Target, a toxin from Betaproteobacteria (possibly a single domain): MLRIRFTNSAEADLLELWLTIAEENLVAADESLDSIQSTVSLLATQPEMGRARPELANGLRCFPTRTSYIIFYMLDKDGLLVVRMLHHARDIDADYFS

Starting nanobody: QVQLQESGGGLVQAGDSLRLSCAASGRTDSIRNIGWFRQAPGKEREFVAGIYIRFPYRHYADFVKGRFTISRDNVKNTVYLQMNSLKPEDTAVYYCAAEPLFSFLFGADDFDYWGQGTQVTVSS

This is the structural model for those sequences.
């Protein structure tokens, strides 16, 4: 199982995700984070499951969650690095990853 | 430079409740997560419950779901574990741990700071 780290941006994205869902339902917000935790754990065991997105950033992969958010991550010598958690409806370009 | 001190352990009967406390001191502004782990004699240390400091997200191991509640007093820098409906298999040393880097997973390897532990003994 790869070691997992989150960038400061990814941590902030998780907070935004939780707050957005909590506006509608606090229980759903907590459940969504539990599901994301399970998904990140799975990716740490099978990091190649995500779709490669080289057009956005070198080495970048993405994997959808059960929420409206997408996990963006990459592999480095230290393990799996989650770089962003972005809503699927956003117009996502390379600027999110610089 | 984070120090953690557990308290609230003891000897109780099956079905009883206990409240554990974890007081954090030192450079607590860097802490991202606080978790509770436990270790019974001859067993590996296992995750019990965790709380993220920057927003009210909580995570529980499956074996304690519905019986234990983790909470935090932001003013006192103290995290609590309310343990209800205790069973003999809950007998263990309970450790508080803190993580300065955000890993989101609450694995024991992710935690850098550990308390000395508090014994919980549940007799039938």
């Amino acid at each position: 199982m790869l070691r997992i780290r989150f960038t400061n941006s990814a941590e902030a994205d998780l907070l935004e995700l939780w707050l957005t869902i909590a506006e509608e339902n606090l229980v759903a917000a907590d459940e969504s984070l539990d599901s994301i935790q399970s998904t990140v754990s799975l990716l740490a065991t099978q990091p190649e499951m995500g779709r490669a997105r080289p057009e956005l950033a070198n080495g970048l992969r993405c994997f959808p969650t059960r929420t409206s958010y997408i996990i963006f991550y990459m592999l480095d010598k230290d393990g799996l690095l989650v770089v962003r958690m972005l809503h699927h409806a956003r117009d996502i370009d390379a600027d999110y990853f610089s | 430079q984070v120090q953690l001190q557990e308290s609230g352990g003891g000897l109780v009967q099956a079905g009883d409740s206990l409240r554990l406390s974890c007081a954090a001191s030192g450079r607590t502004d860097s802490i991202r997560n606080i978790g509770w782990f436990r270790q019974a004699p001859g067993k590996e240390r296992e995750f019990v419950a965790g709380i993220y400091i920057r927003f009210p997200y909580r995570h529980y191991a499956d074996f304690v779901k519905g019986r234990f509640t983790i909470s935090r007093d932001n003013v006192k820098n103290t995290v609590y574990l309310q343990m209800n409906s205790l069973k003999p298999e809950d007998t263990a040393v309970y450790y508080c741990a803190a993580e300065p880097l955000f890993s989101f997973l609450f694995g024991a390897d992710d935690f850098d700071y550990w308390g000395q532990g508090t014994q919980v003994t549940v007799s039938s």

The site spans target helices, including Glu11, Leu14, Leu33 and Gln37, and a strand carrying Ile4 and Phe6. The nanobody, numbered sequentially, reaches it with Arg32 in its CDR1 loop, Tyr52 to His59 in CDR2, and Phe102 to Leu105 in CDR3.

All structures and binding effects here are computed, and none is measured. Each variant changes nanobody residues in the template, the best design so far, and is compared with it.

## Variant 1: CDR2 and CDR3

With Pro56 to Thr, Phe102 to Ile, Phe104 to His and Asp109 to Trp, predicted binding is worse. No reliable pose emerges. In the template, Pro56 rests on target Trp18 and both phenylalanines meet target Phe6 and Leu14, so disturbed hydrophobic packing is a plausible cause.

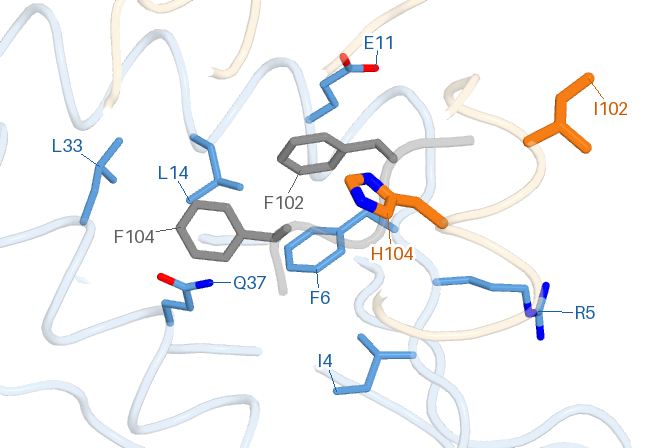
Phe104 to His and Phe102 to Ile, overlaid on the template's pose near target Phe6 and Leu14, with old side chains gray, new ones orange and target residues blue. Each close-up shows one of several predicted models, with close polar atoms joined by dashes; the text goes by what most predictions agree on, which may be fewer bonds.

## Variant 2: positions 57 and 104

Tyr57 to Arg with Phe104 to Gly improves predicted engagement. Tyr57 hydrogen-bonds to target Asp34 and Gln37; arginine instead forms salt bridges with Asp30 and Asp34, still touching Leu33. Glycine gives up Phe104's hydrophobic packing, and nanobody His59 loses target Gln37, so the charge pairing may outweigh these losses. Both changes enter the template.

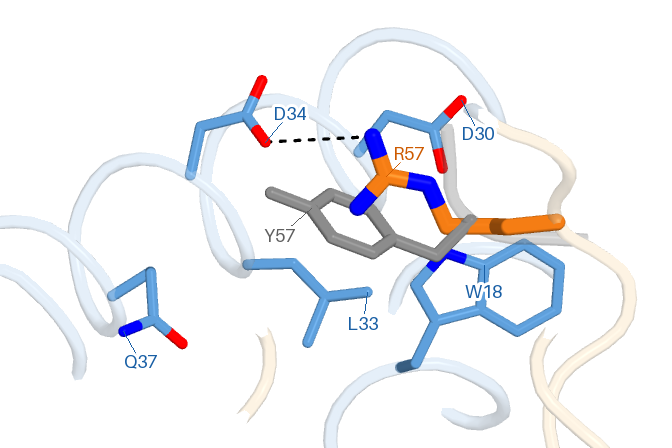
Tyr57 to Arg beside target Asp30, Leu33 and Asp34.

## Variant 3: positions 55 and 101

Modelling Phe55 to Val with Leu101 to Met suggests poorer binding, with the pose unresolved. Phe55 covers target Leu14, Leu15 and Leu33, which valine may be too short to span. Replacing Leu101, which lies against target Arg5, could also contribute.

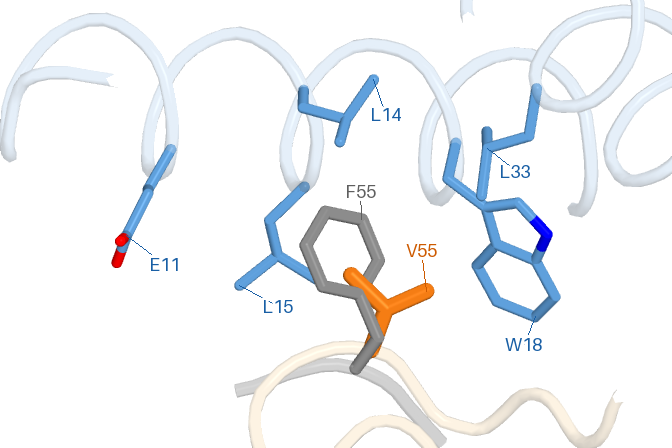
Phe55 to Val among target Leu14, Leu15 and Leu33.

## Variant 4: along CDR3

One would expect Leu101 to Glu, Ser103 to Thr, Leu105 to Val and Asp112 to Asn to weaken binding together. The placement is uncertain, but neutral asparagine cannot keep Asp112's salt bridge to target Arg3, and the leucines that meet target Arg5 and Gln37 are gone.

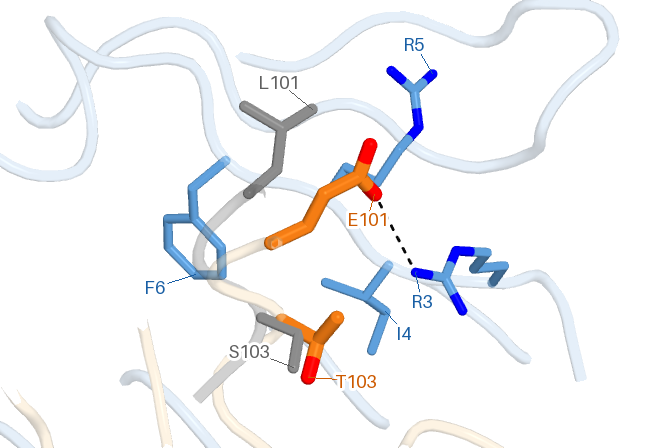
Ser103 to Thr and Leu101 to Glu beside target Arg3 through Phe6.

## Variant 5: positions 32 and 110

With Arg32 to Lys and Asp110 to Asn, predicted affinity drops sharply. No dependable pose results. In the template, Arg32 bonds to target Asn8 and Glu11, and Asp110 has a backbone hydrogen bond with target Arg3. Lysine keeps the charge but offers fewer hydrogen-bonding options.

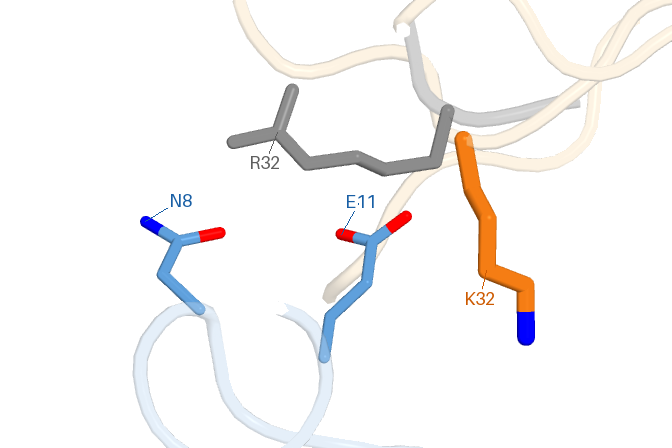
Arg32 to Lys, overlaid on the template's pose near target Asn8 and Glu11.

## Variant 6: positions 104 and 105

Gly104 to Ser with Leu105 to Phe gives a looser modelled grip and no settled pose. Both positions lie by target Gln37, glycine grazing it and leucine resting against it. Serine adds little hydrophobic surface, and a rigid ring at 105 may fit poorly.

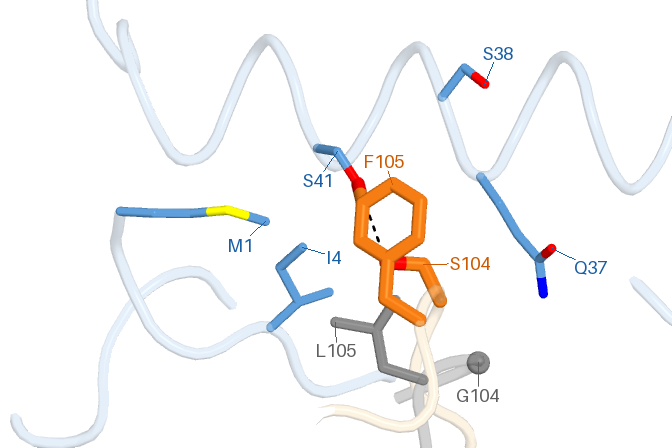
Leu105 to Phe and Gly104 to Ser near target Ile4, Gln37 and Ser41.

## Variant 7: positions 104 and 109

Gly104 to Ile with Asp109 to Tyr is predicted to bind worse. The old residues only brush target Gln37 and Arg3, and the new ones cannot be placed reliably, so contacts leave this unexplained.

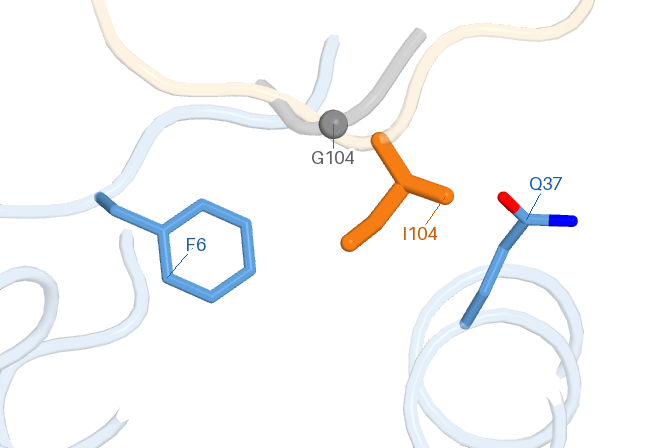
Gly104 to Ile near target Phe6 and Gln37.

## Variant 8: positions 101 and 110

Leu101 to Gly with Asp110 to Glu reduces predicted engagement, leaving the pose in doubt. Glycine removes the side chain lying against target Arg5 and adds flexibility. Glutamate keeps the charge near target Arg3, but its length could shift the backbone bond there.

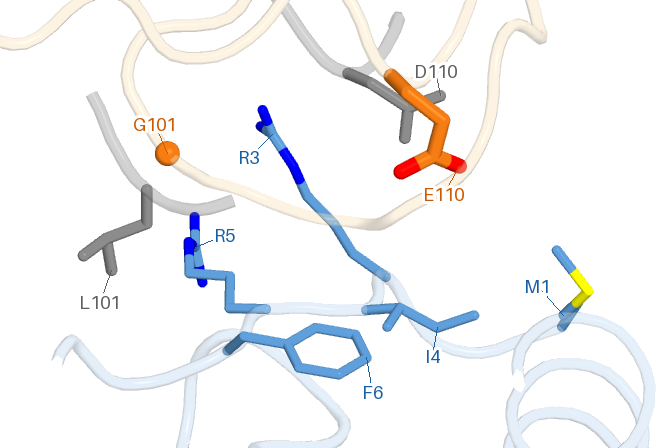
Asp110 to Glu and Leu101 to Gly near target Arg3 and Arg5.

## Variant 9: positions 54 and 110

Modelling Arg54 to Asn with Asp110 to Asn suggests poorer binding. Position 54 trades a salt bridge with target Glu11 for a glancing touch, and position 110 loses its backbone bond with target Arg3. New hydrogen bonds from nanobody Tyr52 and Gly104 to target Gln37 apparently do not compensate.

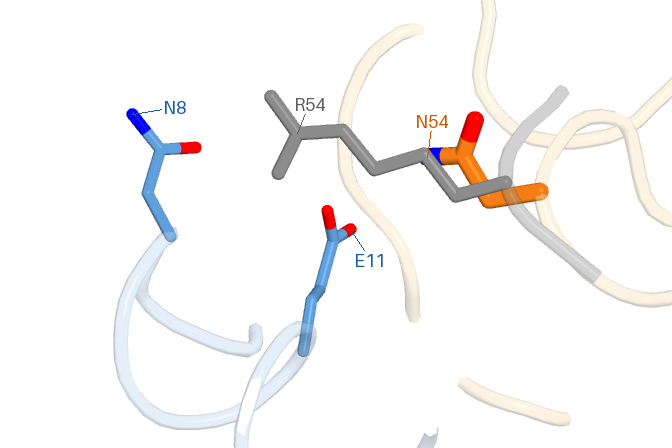
Arg54 to Asn beside target Asn8 and Glu11.

## Variant 10: positions 32 and 105

Arg32 to Glu with Leu105 to Glu is expected to bind much more weakly. No trustworthy pose appears. Reversing the charge at 32 probably turns attraction to target Glu11 into repulsion, though the effect of replacing the leucine against target Gln37 cannot be separated out.

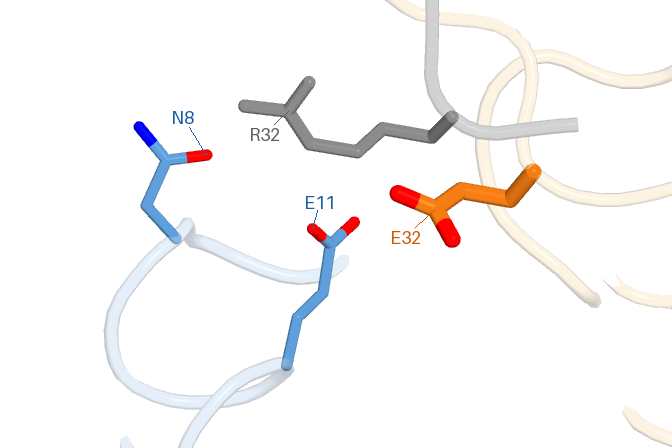
Arg32 to Glu beside target Asn8 and Glu11.

## Variant 11: positions 57 and 105

With Arg57 to Gly and Leu105 to Phe, predicted affinity goes down and the pose is indeterminate. Glycine cannot form Arg57's salt bridges to target Asp30 and Asp34. Phe105, by target Gln37, also features in variant 6 and may share the blame.

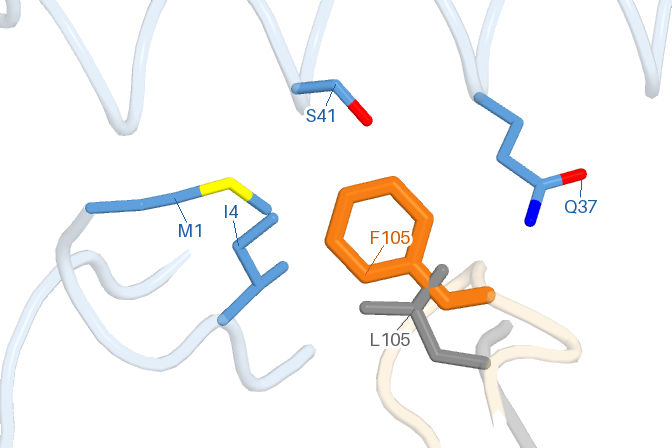
Leu105 to Phe near target Ile4, Gln37 and Ser41.

## Variant 12: positions 103 and 110

Ser103 to Thr with Asp110 to Asn loosens the modelled grip. Threonine's extra methyl group adds bulk, and it settles against target Ile4, which serine only skims. However, Asn110 again loses the bond with target Arg3, while nanobody Arg32 and Arg54 lose bonds to target Asn8 and Glu11 respectively.

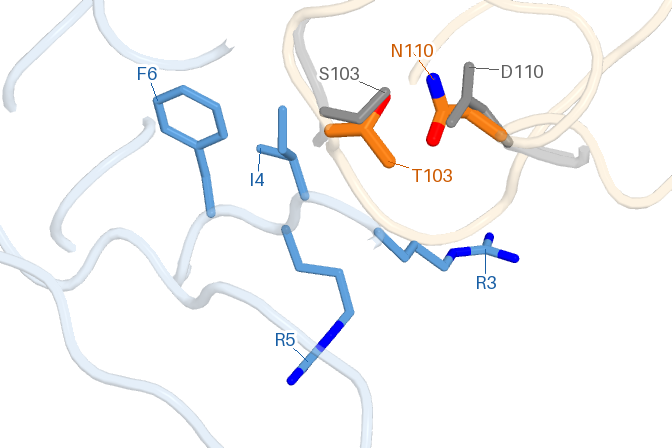
Ser103 to Thr and Asp110 to Asn beside target Arg3 and Ile4.

## Variant 13: across CDR3

Together, Leu101 to Ile, Ser103 to Thr, Gly104 to Phe and Asp109 to Glu are predicted to bind far better. The restored Phe104 fills the space among target Phe6, Leu14, Ile36 and Gln37. Ile101 reaches target Phe6 as well as Arg5, Thr103 meets Ile4, and Glu109 remains peripheral. Nanobody Glu99 also gains a salt bridge to target Arg3. Burying the ring probably helps, though no change is tested alone. All four enter the template.

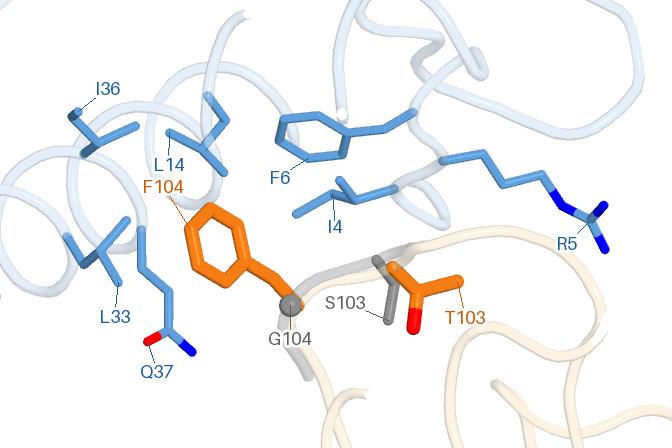
Gly104 to Phe and Ser103 to Thr among target Ile4, Phe6, Leu14 and Ile36.

## Variant 14: positions 54 and 105

Arg54 to Asn with Leu105 to Glu improves predicted engagement. Asn54 replaces the salt bridge to target Glu11 with a hydrogen bond. Glu105 hydrogen-bonds to target Gln37, which leucine now hardly reaches, and nanobody Thr103 gains a bond to the backbone of target Ile4. Each change appears earlier in a poorer variant, so its value seems to depend on the surrounding sequence. Both enter the template.

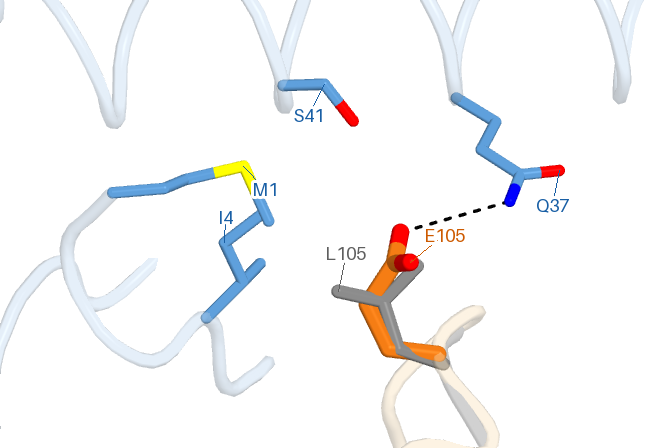
Leu105 to Glu near target Ile4, Gln37 and Ser41.

## Variant 15: both contact loops

Modelling Pro56 to Tyr, Phe102 to Thr, Thr103 to Tyr and Asp110 to Gly suggests far poorer binding, without a credible pose. In the template, Phe102 pairs backbones with target Phe6 and lays its ring against Phe6, Glu11 and Leu14, packing that threonine is unlikely to match. The other changes put contacts with target Trp18, Ile4 and Arg3 at risk.

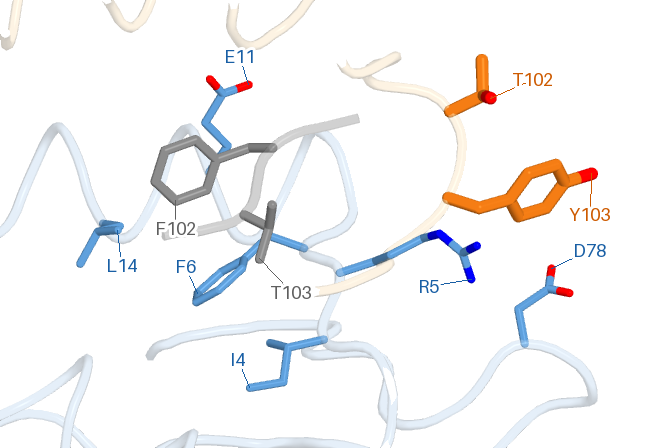
Phe102 to Thr and Thr103 to Tyr, overlaid on the template's pose near target Ile4, Phe6 and Leu14.

## Variant 16: positions 53 and 107

One would expect Ile53 to Leu with Gly107 to Arg to bind more weakly. Neither old residue holds a steady target contact, nor does Leu53. Arg107 presses against target Arg3, bringing like charges together. Arg3 switches its salt bridge from nanobody Asp112 to Asp110, and Phe104 loses target Leu14 and Leu33, suggesting that the loop shifts.

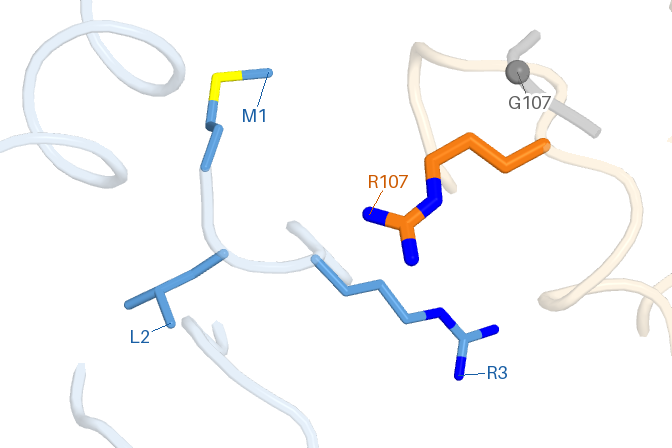
Gly107 to Arg beside target Met1, Leu2 and Arg3.

## Variant 17: positions 32 and 110 again

On this template, Arg32 to Lys with Asp110 to Asn lowers predicted affinity steeply. Lysine keeps the salt bridge to target Glu11, but target Arg3 loses its bonds with nanobody positions 110 and 112, and Phe104 trades target Leu33 for Val40. Asn110 costs less in variants 9 and 12, hinting that lysine contributes, though its contacts do not show why.

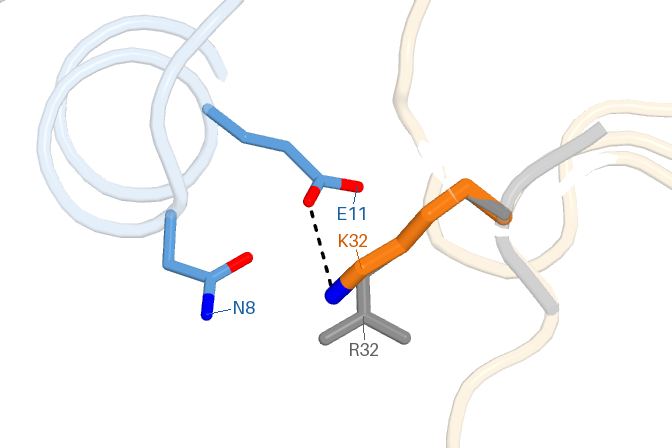
Arg32 to Lys beside target Asn8 and Glu11.

## Variant 18: polar and aromatic positions

Asn54 to Asp, Glu99 to Gln, Phe104 to Ile and Asp110 to Glu give a much looser modelled grip, with no clear pose. Asp54 may repel target Glu11, Gln99 cannot form a salt bridge with target Arg3, and isoleucine may fill Phe104's hydrophobic niche poorly.

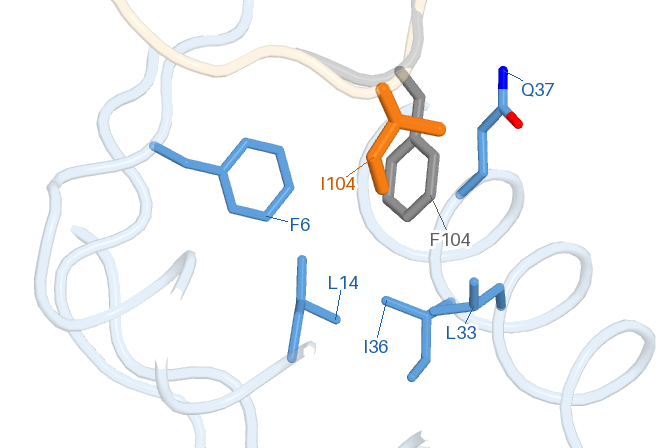
Phe104 to Ile among target Phe6, Leu14, Leu33, Ile36 and Gln37.

## What the predictions favor

Variant 14 is the best design, with a confidently modelled interface and far better predicted binding than the start. It carries Asn54, Arg57, Ile101, Thr103, Glu105 and Glu109, with Phe104 restored.

Final nanobody: QVQLQESGGGLVQAGDSLRLSCAASGRTDSIRNIGWFRQAPGKEREFVAGIYINFPRRHYADFVKGRFTISRDNVKNTVYLQMNSLKPEDTAVYYCAAEPIFTFEFGAEDFDYWGQGTQVTVSS

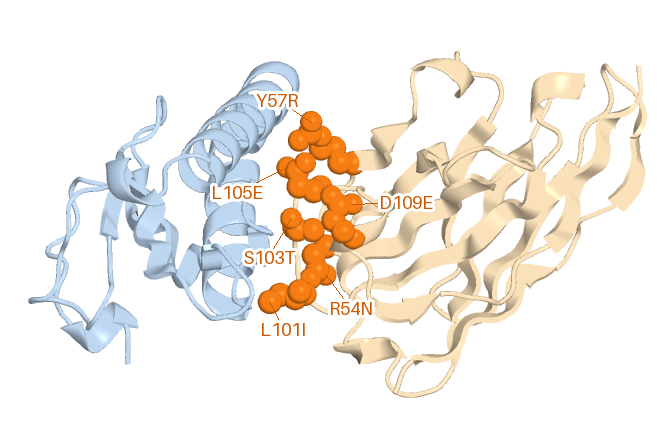
The final complex, with the target pale blue, the nanobody pale orange and side chains differing from the start as orange spheres.

The predictions favor a hydrophobic center: nanobody Phe55, Phe102 and Phe104 over target Phe6, Leu14, Leu15, Leu33 and Ile36, with Pro56 on Trp18. Along the target's strand, they favor branched Ile101 and Thr103 flanking Phe102's backbone pairing.

Around this center they favor complementary charge: nanobody Arg32 for target Glu11, Arg57 for Asp34, and Glu99, Asp110 and Asp112 near Arg3. Hydrogen-bonding side chains at 54 and 105 suit target Glu11 and Gln37 in the final sequence.

Since changes come in groups, the cautions are inferences. Avoid shrinking Phe55 or Phe102, placing acids opposite target Glu11 or a positive charge beside Arg3, and assuming that conservative swaps at nanobody Arg32 or Asp110 are harmless.